The target was a DUF2218 domain-containing protein from Acinetobacter, and the sequence may be one domain of it.

Target sequence: MNKISELRIDTVNAEKIIKKLTNHWRHKMAIEQYNDTFKIPFSKEINVFLTAYPDHLAAKVESENHEQLIETENVVLSHLNRMAQQEFAATWIRLES

Starting nanobody, numbered sequentially rather than by an antibody scheme: QVQLVESGGGSVQAGGSLRLSCAASGSTSRIGLMGWFRQAPGKEREGVAALILGNGNTYYANSVKGRFTVSLDNAKNTVYLQMNSLKPEDTALYYCAAGDDGEFLFYIEKMYDYWGQGTQVTVSA

This is the structural model for those sequences.
């Protein structure tokens, strides 16, 4: 049973931020792209999805384990902050399965 | 290019102790994270412990907390795993691994760029 968490970051730079992050990780894992959505497979159990919109960046974490979900949320936001060179004031919303 | 060489494996009885070493050589300047993984027969490889080189922070799998300690000799580029109170379920091939991103989850294998050949630890009842 997958656990899901979502994040919305208001920005006009979503595409640029996602490109920087996917370039950062592309040689470590097979990143897939479907339209404006990138799938970043941390493991068989943990997948991260990033989608660019004109006015925001949408991030989603799927994990089989709640503890892993929370840890992954922190990793994703930390890297998004680093790629954008700012600290976003955004909060993850965990979805009920 | 980085080479990792593990040593210190062996056989012990339950309750015993072993200390594993992992010496890193080569182009080590970009290493930010060193960790230990293990693989028991018929099981998937799992993260055991890790140390962030920049700040010394350590992370442990729940199954080994309080029994295992990871440490660094920065002058020798060597990471140690002190294993105390060993149990038969700790029997596995232990691998040292190194990566360049200290801000990621310690148990995600894909983030580690370099791997040792492994050293066997066998714990008898």
């Amino acid at each position: 049973m997958n656990k899901i968490s979502e994040l919305r970051i208001d920005t006009v730079n979503a595409e640029k931020i996602i490109k920087k992050l996917t370039n950062h990780w592309r040689h470590k894992m097979a990143i897939e792209q479907y339209n404006d959505t990138f799938k970043i497979p941390f493991s068989k159990e943990i997948n991260v999805f990033l989608t660019a919109y004109p006015d925001h960046l949408a991030a989603k974490v799927e994990s089989e384990n709640h503890e892993q979900l929370i840890e992954t949320e922190n990793v994703v936001l930390s890297h998004l902050n680093r790629m954008a060179q700012q600290e976003f004031a955004a909060t993850w919303i965990r979805l009920e399965s | 290019q980085v080479q990792l060489v593990e040593s210190g494996g062996g056989s012990v009885q339950a309750g015993g102790s072993l200390r594993l070493s992992c010496a890193a050589s080569g182009s080590t300047s970009r290493i930010g994270l060193m960790g230990w993984f293990r693989q028991a027969p018929g099981k998937e490889r799992e993260g055991v412990a890790a140390l962030i080189l920049g700040n010394g922070n350590t992370y442990y799998a729940n199954s080994v907390k309080g029994r295992f300690t990871v440490s660094l000799d920065n002058a020798k580029n060597t990471v140690y795993l002190q294993m105390n109170s060993l149990k038969p379920e700790d029997t596995a091939l232990y691998y040292c691994a190194a990566g360049d991103d200290g801000e990621f989850l310690f148990y995600i294998e894909k983030m580690y760029d370099y791997w040792g050949q492994g050293t066997q630890v066998t714990v008898s009842a």

All structures and outcomes described here were computed, and none was measured in an experiment.

The first round changed the nanobody's CDR3, with glutamine in place of Glu103 and arginine in place of Tyr107. Glu103 had formed a hydrogen bond with the target's Ser78 and a salt bridge with Arg82, while Tyr107 lay against the target's Gln68 and Glu71, hydrogen-bonding to the latter. The pair was predicted to impair binding greatly, so the starting nanobody remained the working design. Gln103 only grazed the target. Arg107 paired with Glu71 but lost Gln68, suggesting that a complementary charge may not make up for a well-seated ring.

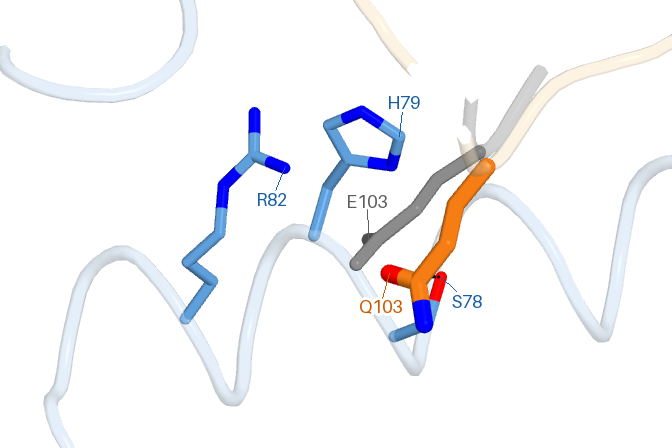
Glutamine in place of Glu103 near the target's Ser78, His79 and Arg82, with the old side chain gray, the new one orange and target residues blue. In every panel, a dashed line is a polar contact in that particular model; the text goes by what most predictions agree on, which may be fewer bonds.

Next came histidine in place of Glu103 and threonine in place of Ile108, which had rested on the target's loop residue Phe42. By the model, this variant was far less likely to bind. It could not be placed reliably on the target, so its contacts were unknown. A hydroxyl beside Phe42 may have been unfavorable, but the two effects could not be separated.

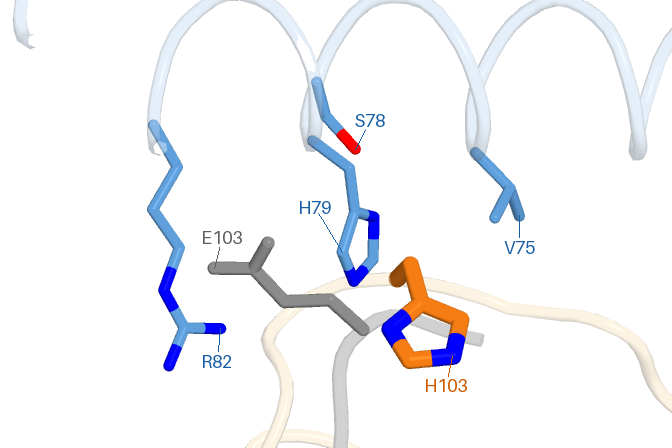
Histidine in place of Glu103, with the target's Val75, Ser78, His79 and Arg82.

Arginine in place of Glu103 was then combined with lysine in place of Phe104, whose ring had touched the target's Val75. Predicted binding suffered severely. The nanobody shifted, leaving Arg103 brushing the target's Asn74 and Ser78, and Lys104 against Glu71. The binder's Asp101 lost its bonds to the target's His24, His79 and Arg82, and its neighbor Asp100 took over the salt bridge. Two new positive charges probably suited this partly basic surface poorly.

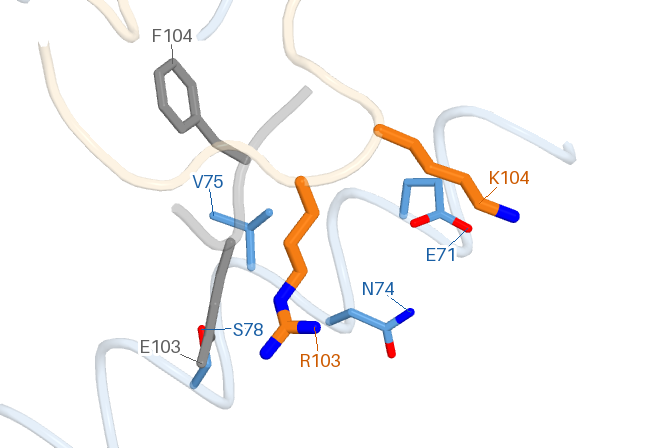
Arginine in place of Glu103 and lysine in place of Phe104, with the old binder laid onto the new pose beside the target's Glu71, Asn74, Val75 and Ser78.

The fourth round put asparagine in place of Leu105 and glutamine in place of Asp113, both in CDR3. The leucine had nestled among Glu71, Thr72 and Val75 on a target helix, and the aspartate had formed a salt bridge with the target's Lys28. The model made binding much less likely and gave no dependable arrangement of the complex. Losing either the nonpolar contact or the charge pair could have been responsible.

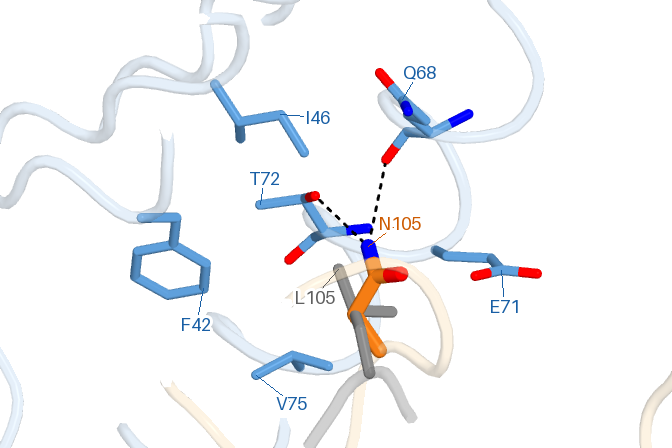
Asparagine in place of Leu105, among the target's Phe42, Ile46, Gln68, Glu71, Thr72 and Val75.

Valine in place of Ile108 was tried with phenylalanine in place of Met111. The isoleucine had contacted the target's Phe42, while the methionine had lain against the target's Trp25 and Lys28, with a backbone hydrogen bond to that lysine. These replacements were predicted to improve binding, and both entered the working design. Val108 retained Phe42, and Phe111 kept the backbone bond while touching both Trp25 and Phe42. The binder's Leu105 also reached Phe42, and its Lys110 reached the target's Met29. A ring linking two target aromatics plausibly tightened this cluster, though valine may have contributed too.

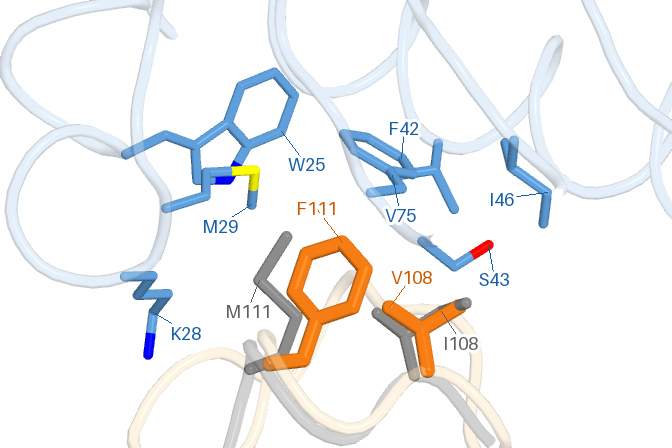
Phenylalanine in place of Met111 and valine in place of Ile108, with target residues including Trp25, Lys28, Met29 and Phe42.

The following round introduced glutamate in place of Gly102, which had no lasting target contact, and isoleucine in place of Phe104, by now only skimming the target's Val75. The result was more likely to bind, by the model, and both were carried forward. The contacts did not explain the gain, since Glu102 made no consistent contact and Ile104 touched Val75 just as lightly.

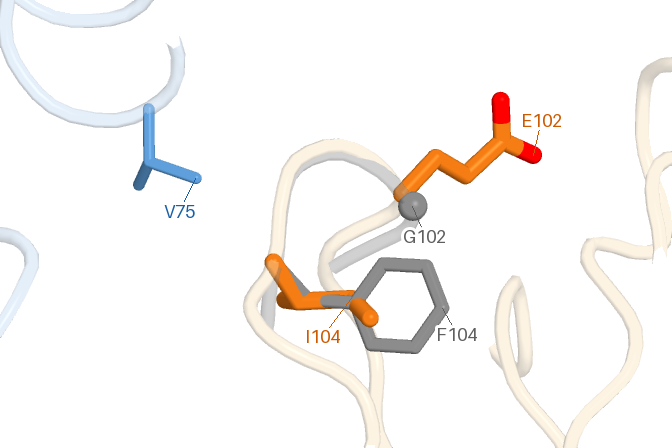
Isoleucine in place of Phe104 and glutamate in place of Gly102, with the target's Val75.

Histidine in place of Leu105 came with isoleucine in place of Phe111. The leucine had contacted the target's Phe42, Glu71, Thr72 and Val75, and the phenylalanine had spanned Trp25 and Phe42. A large impairment of binding was predicted. His105 kept most of its neighbors and hydrogen-bonded to Thr72, but Ile111 retained only the backbone bond to the target's Lys28. Lost aromatic contact and a polar ring in a largely nonpolar site were both plausible causes.

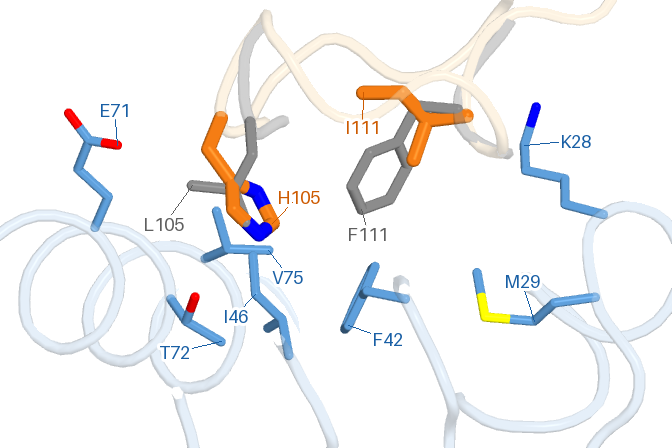
Histidine in place of Leu105 and isoleucine in place of Phe111, with target residues including Lys28, Phe42, Glu71, Thr72 and Val75.

Round eight placed glycine in place of Leu105, with its four target neighbors, and tryptophan in place of Tyr107, which had touched the target's Gln68 and hydrogen-bonded to Glu71. Binding became far less likely in the model. Trp107 lay against Glu71 and still bonded to it, although it lost Gln68. Gly105 had only a faint contact with the target's Val75, so the space vacated by leucine was a likely liability.

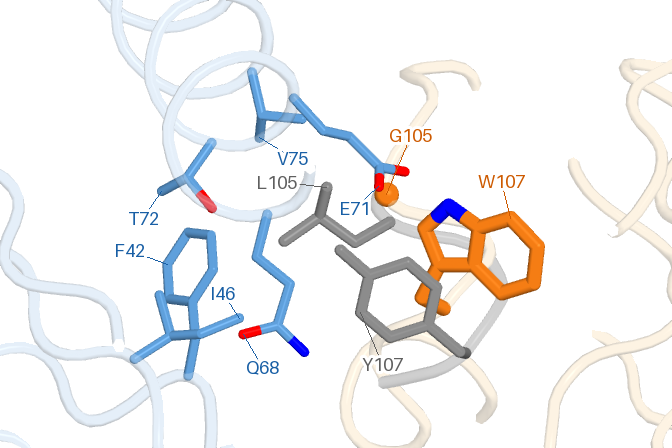
Tryptophan in place of Tyr107 and glycine in place of Leu105, with target residues including Phe42, Gln68, Glu71, Thr72 and Val75.

The two binder residues at the target's aromatic patch were then changed to threonine in place of Val108 and leucine in place of Phe111. Both had touched the target's Phe42, and the phenylalanine had also met Trp25. This was predicted to impair binding sharply, and no trustworthy pose emerged. Threonine resembles valine in shape but is polar, while leucine lacks a flat ring, so either might have loosened the cluster.

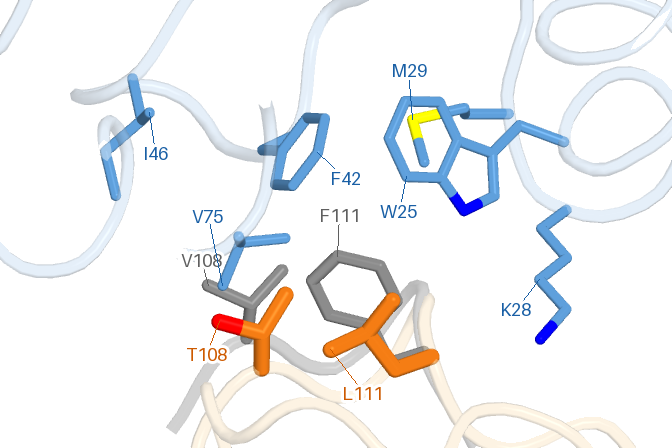
Leucine in place of Phe111 and threonine in place of Val108, with target residues including Trp25, Lys28, Met29 and Phe42.

Another round used tyrosine in place of Asp101 and serine in place of Lys110. The aspartate had hydrogen-bonded to the target's His24 and His79 and paired with Arg82. The lysine had touched the target's Met29 and bonded to the backbone of Pro41. By the model, the variant was much less likely to bind. Ser110 bonded to the backbone of the target's Phe42 instead, but Tyr101 found no stable partner, and the binder's Glu103 lost Arg82. A small carboxylate apparently fitted this polar cluster better than a bulky ring.

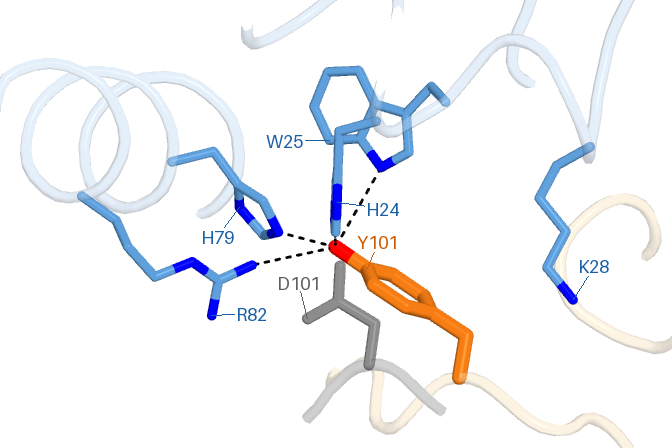
Tyrosine in place of Asp101, with the target's His24, Trp25, Lys28, His79 and Arg82.

Tyrosine in place of Asp101 was also paired with serine in place of Asp100, which had formed a salt bridge with the target's Lys28. Here the prediction was for greatly impaired binding. Ser100 scarcely reached Lys28, Tyr101 settled against the target's His24, His27 and Lys28, and the binder's Glu103 again lost Arg82. The new ring contacts, and a hydrogen bond from the binder's Asn62 to the target's Glu67, seemingly could not offset the missing charge pairs.

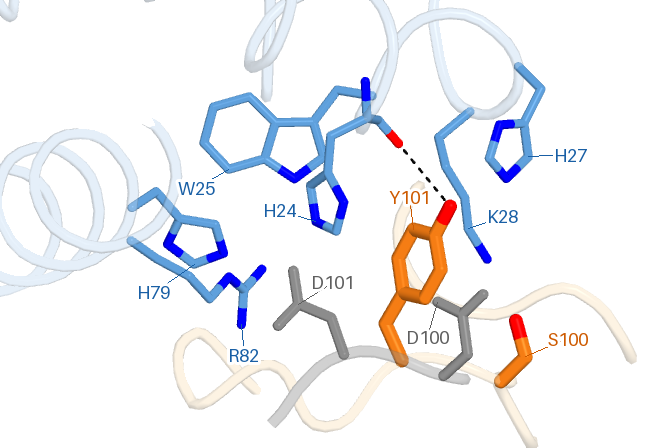
Tyrosine in place of Asp101 and serine in place of Asp100, with target residues including His24, His27, Lys28, His79 and Arg82.

The twelfth round combined isoleucine in place of Thr28, a CDR1 residue without regular target contact, and glutamine in place of Glu103, the partner of the target's Ser78 and Arg82. Predicted binding was essentially unchanged, and neither was kept. Ile28 made no lasting contact, while Gln103 hydrogen-bonded to Arg82. The charge at 103 thus seemed dispensable, which cast suspicion on Arg107 in the first round, although the working design had changed since then.

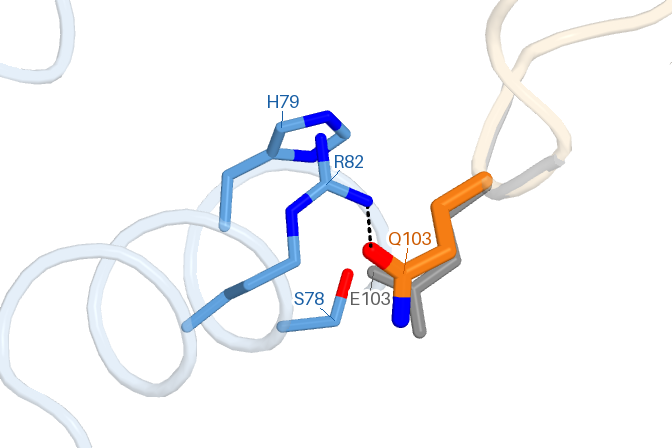
Glutamine in place of Glu103, beside the target's Ser78, His79 and Arg82.

Phenylalanine in place of Glu103 then accompanied glutamate in place of Val108, altering the contacts with the target's Ser78 and Arg82 and with its Phe42, respectively. The model rated this design far less likely to bind. Phe103 met the target's Trp25, Val75 and His79, but Glu108 left Phe42 for Ser43. The binder's Leu105 lost the target's Glu71, Thr72 and Val75 and moved toward Ile46. The larger ring, the charge at a nonpolar site, or both may have displaced the loop.

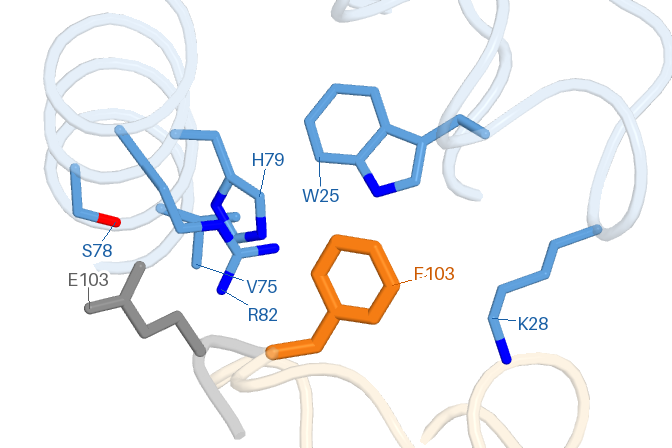
Phenylalanine in place of Glu103, with the target's Trp25, Lys28, Val75, Ser78, His79 and Arg82.

Next were isoleucine in place of Arg30, which had no persistent target contact from CDR1, and valine in place of Glu103, still bonded to the target's Ser78 and Arg82. An improvement in binding was predicted, and the working design took on both. Val103 lay against the target's Val75 and His79, whereas Ile30 made no regular contact. A compact nonpolar group may have suited this helix face better than a salt bridge, although removing the binder's positive charge at 30 could also have helped.

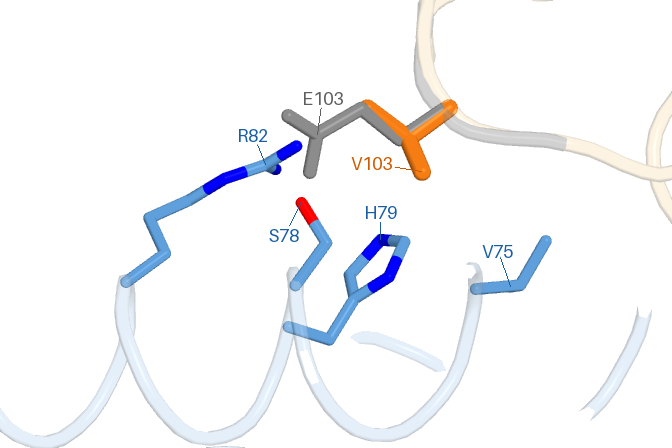
Valine in place of Glu103, with the target's Val75, Ser78, His79 and Arg82.

In CDR2, threonine in place of Leu53 was tested with aspartate in place of Asn55. Neither original residue had steadily touched the target. The variant was about as likely to bind as before, by the model, and was not adopted. The new residues also stayed clear, and a salt bridge from the binder's framework Glu44 to the target's Lys44 disappeared without evident cost.

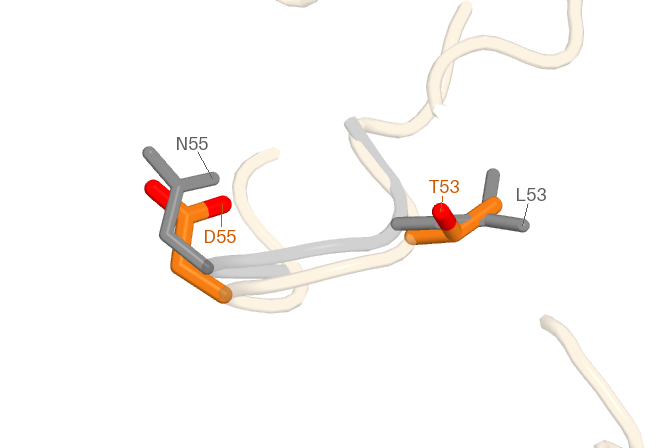
Threonine in place of Leu53 and aspartate in place of Asn55, with no target residue close enough to be drawn.

Threonine in place of Leu53 returned alongside arginine in place of Ile52, another CDR2 residue away from the interface. Together they were predicted to impair binding heavily. Neither formed a lasting target contact. The binder's Asp101 lost the target's His79, while its Glu102 gained Arg82 and its Phe111 gained Lys28. These changes hinted at an indirect effect on CDR3 but did not explain so large a loss.

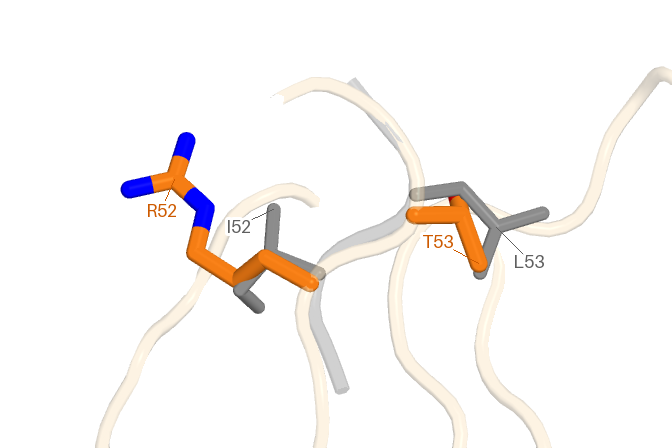
Arginine in place of Ile52 and threonine in place of Leu53, with no target residue near enough to show.

Back in CDR3, leucine in place of Ile104 went with methionine in place of Tyr107. The isoleucine had brushed the target's Val75, and the tyrosine had engaged Gln68 and Glu71. Modelled binding was much less likely. Neither new side chain held on to the target, and the binder's Val103 and Leu105 lost the target's His79 and Val75, respectively. Methionine could not reproduce tyrosine's hydrogen bond, which may have helped hold the loop along the helix.

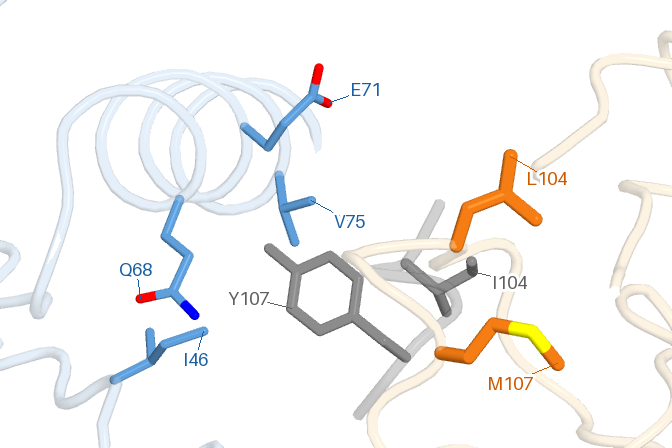
Methionine in place of Tyr107 and leucine in place of Ile104, with the target's Ile46, Gln68, Glu71 and Val75.

Tryptophan in place of Leu33, in CDR1, was combined with arginine in place of Ile52. Neither position had a consistent target contact. The model predicted little change in binding, and the working design stayed as it was. Both new residues remained off the interface, while CDR3 adjusted, with Val103 trading the target's His79 for Ser78. Arg52 and Thr53 had now each been tolerated with another partner, so their earlier penalty may have arisen from the combination.

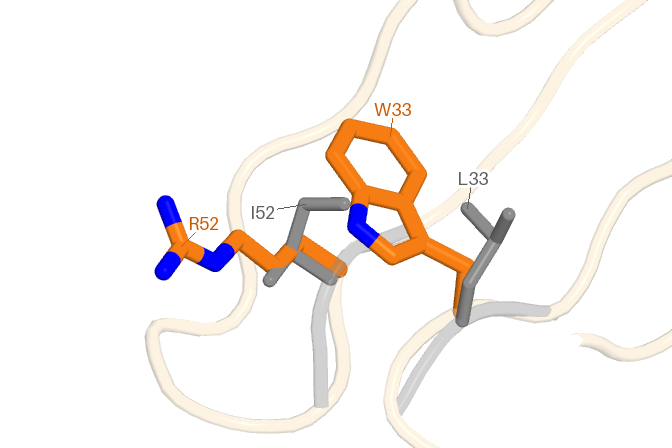
Tryptophan in place of Leu33 and arginine in place of Ile52, with no target residue close enough to appear.

The best design overall was the one from round fourteen, carrying Ile30, Glu102, Val103, Ile104, Val108 and Phe111. By the model, it was far more likely to bind than the starting nanobody, and its interface was predicted with confidence.

Final sequence: QVQLVESGGGSVQAGGSLRLSCAASGSTSIIGLMGWFRQAPGKEREGVAALILGNGNTYYANSVKGRFTVSLDNAKNTVYLQMNSLKPEDTALYYCAAGDDEVILFYVEKFYDYWGQGTQVTVSA

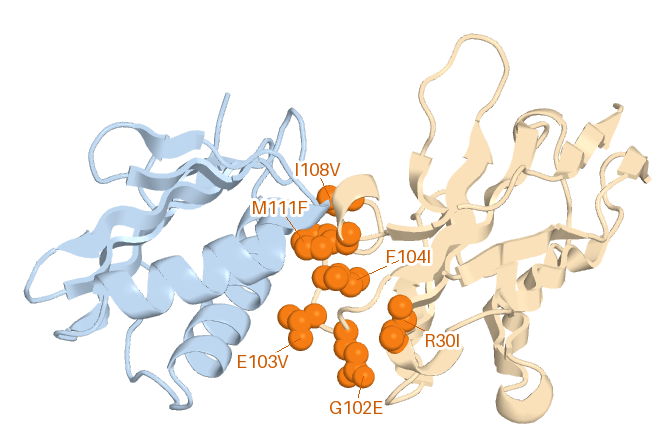
The whole final complex, with the target pale blue, the binder pale orange and side chains that differ from the start as orange spheres.

The predictions favored an interface carried almost entirely by CDR3, with a nonpolar center. On the binder, that meant phenylalanine at 111 between the target's Trp25 and Phe42, valine at 108 against Phe42, leucine at 105 between Phe42 and the helix bearing Val75, and compact valine at 103 against Val75 and His79. Around this center, they favored keeping the binder's Asp101 for the target's His24, His79 and Arg82, Asp100 and Asp113 for Lys28, Tyr107 for Gln68 and Glu71, and Lys110 for Met29 and the Pro41 backbone.

Because replacements always came in pairs, these preferences remained inferences. The predictions argued against polar residues at binder positions 105 and 108, glycine at 105, branched aliphatic residues at 111, positive charges at 103 and 104 together, and giving up Tyr107 or the aspartates that faced the target's basic residues.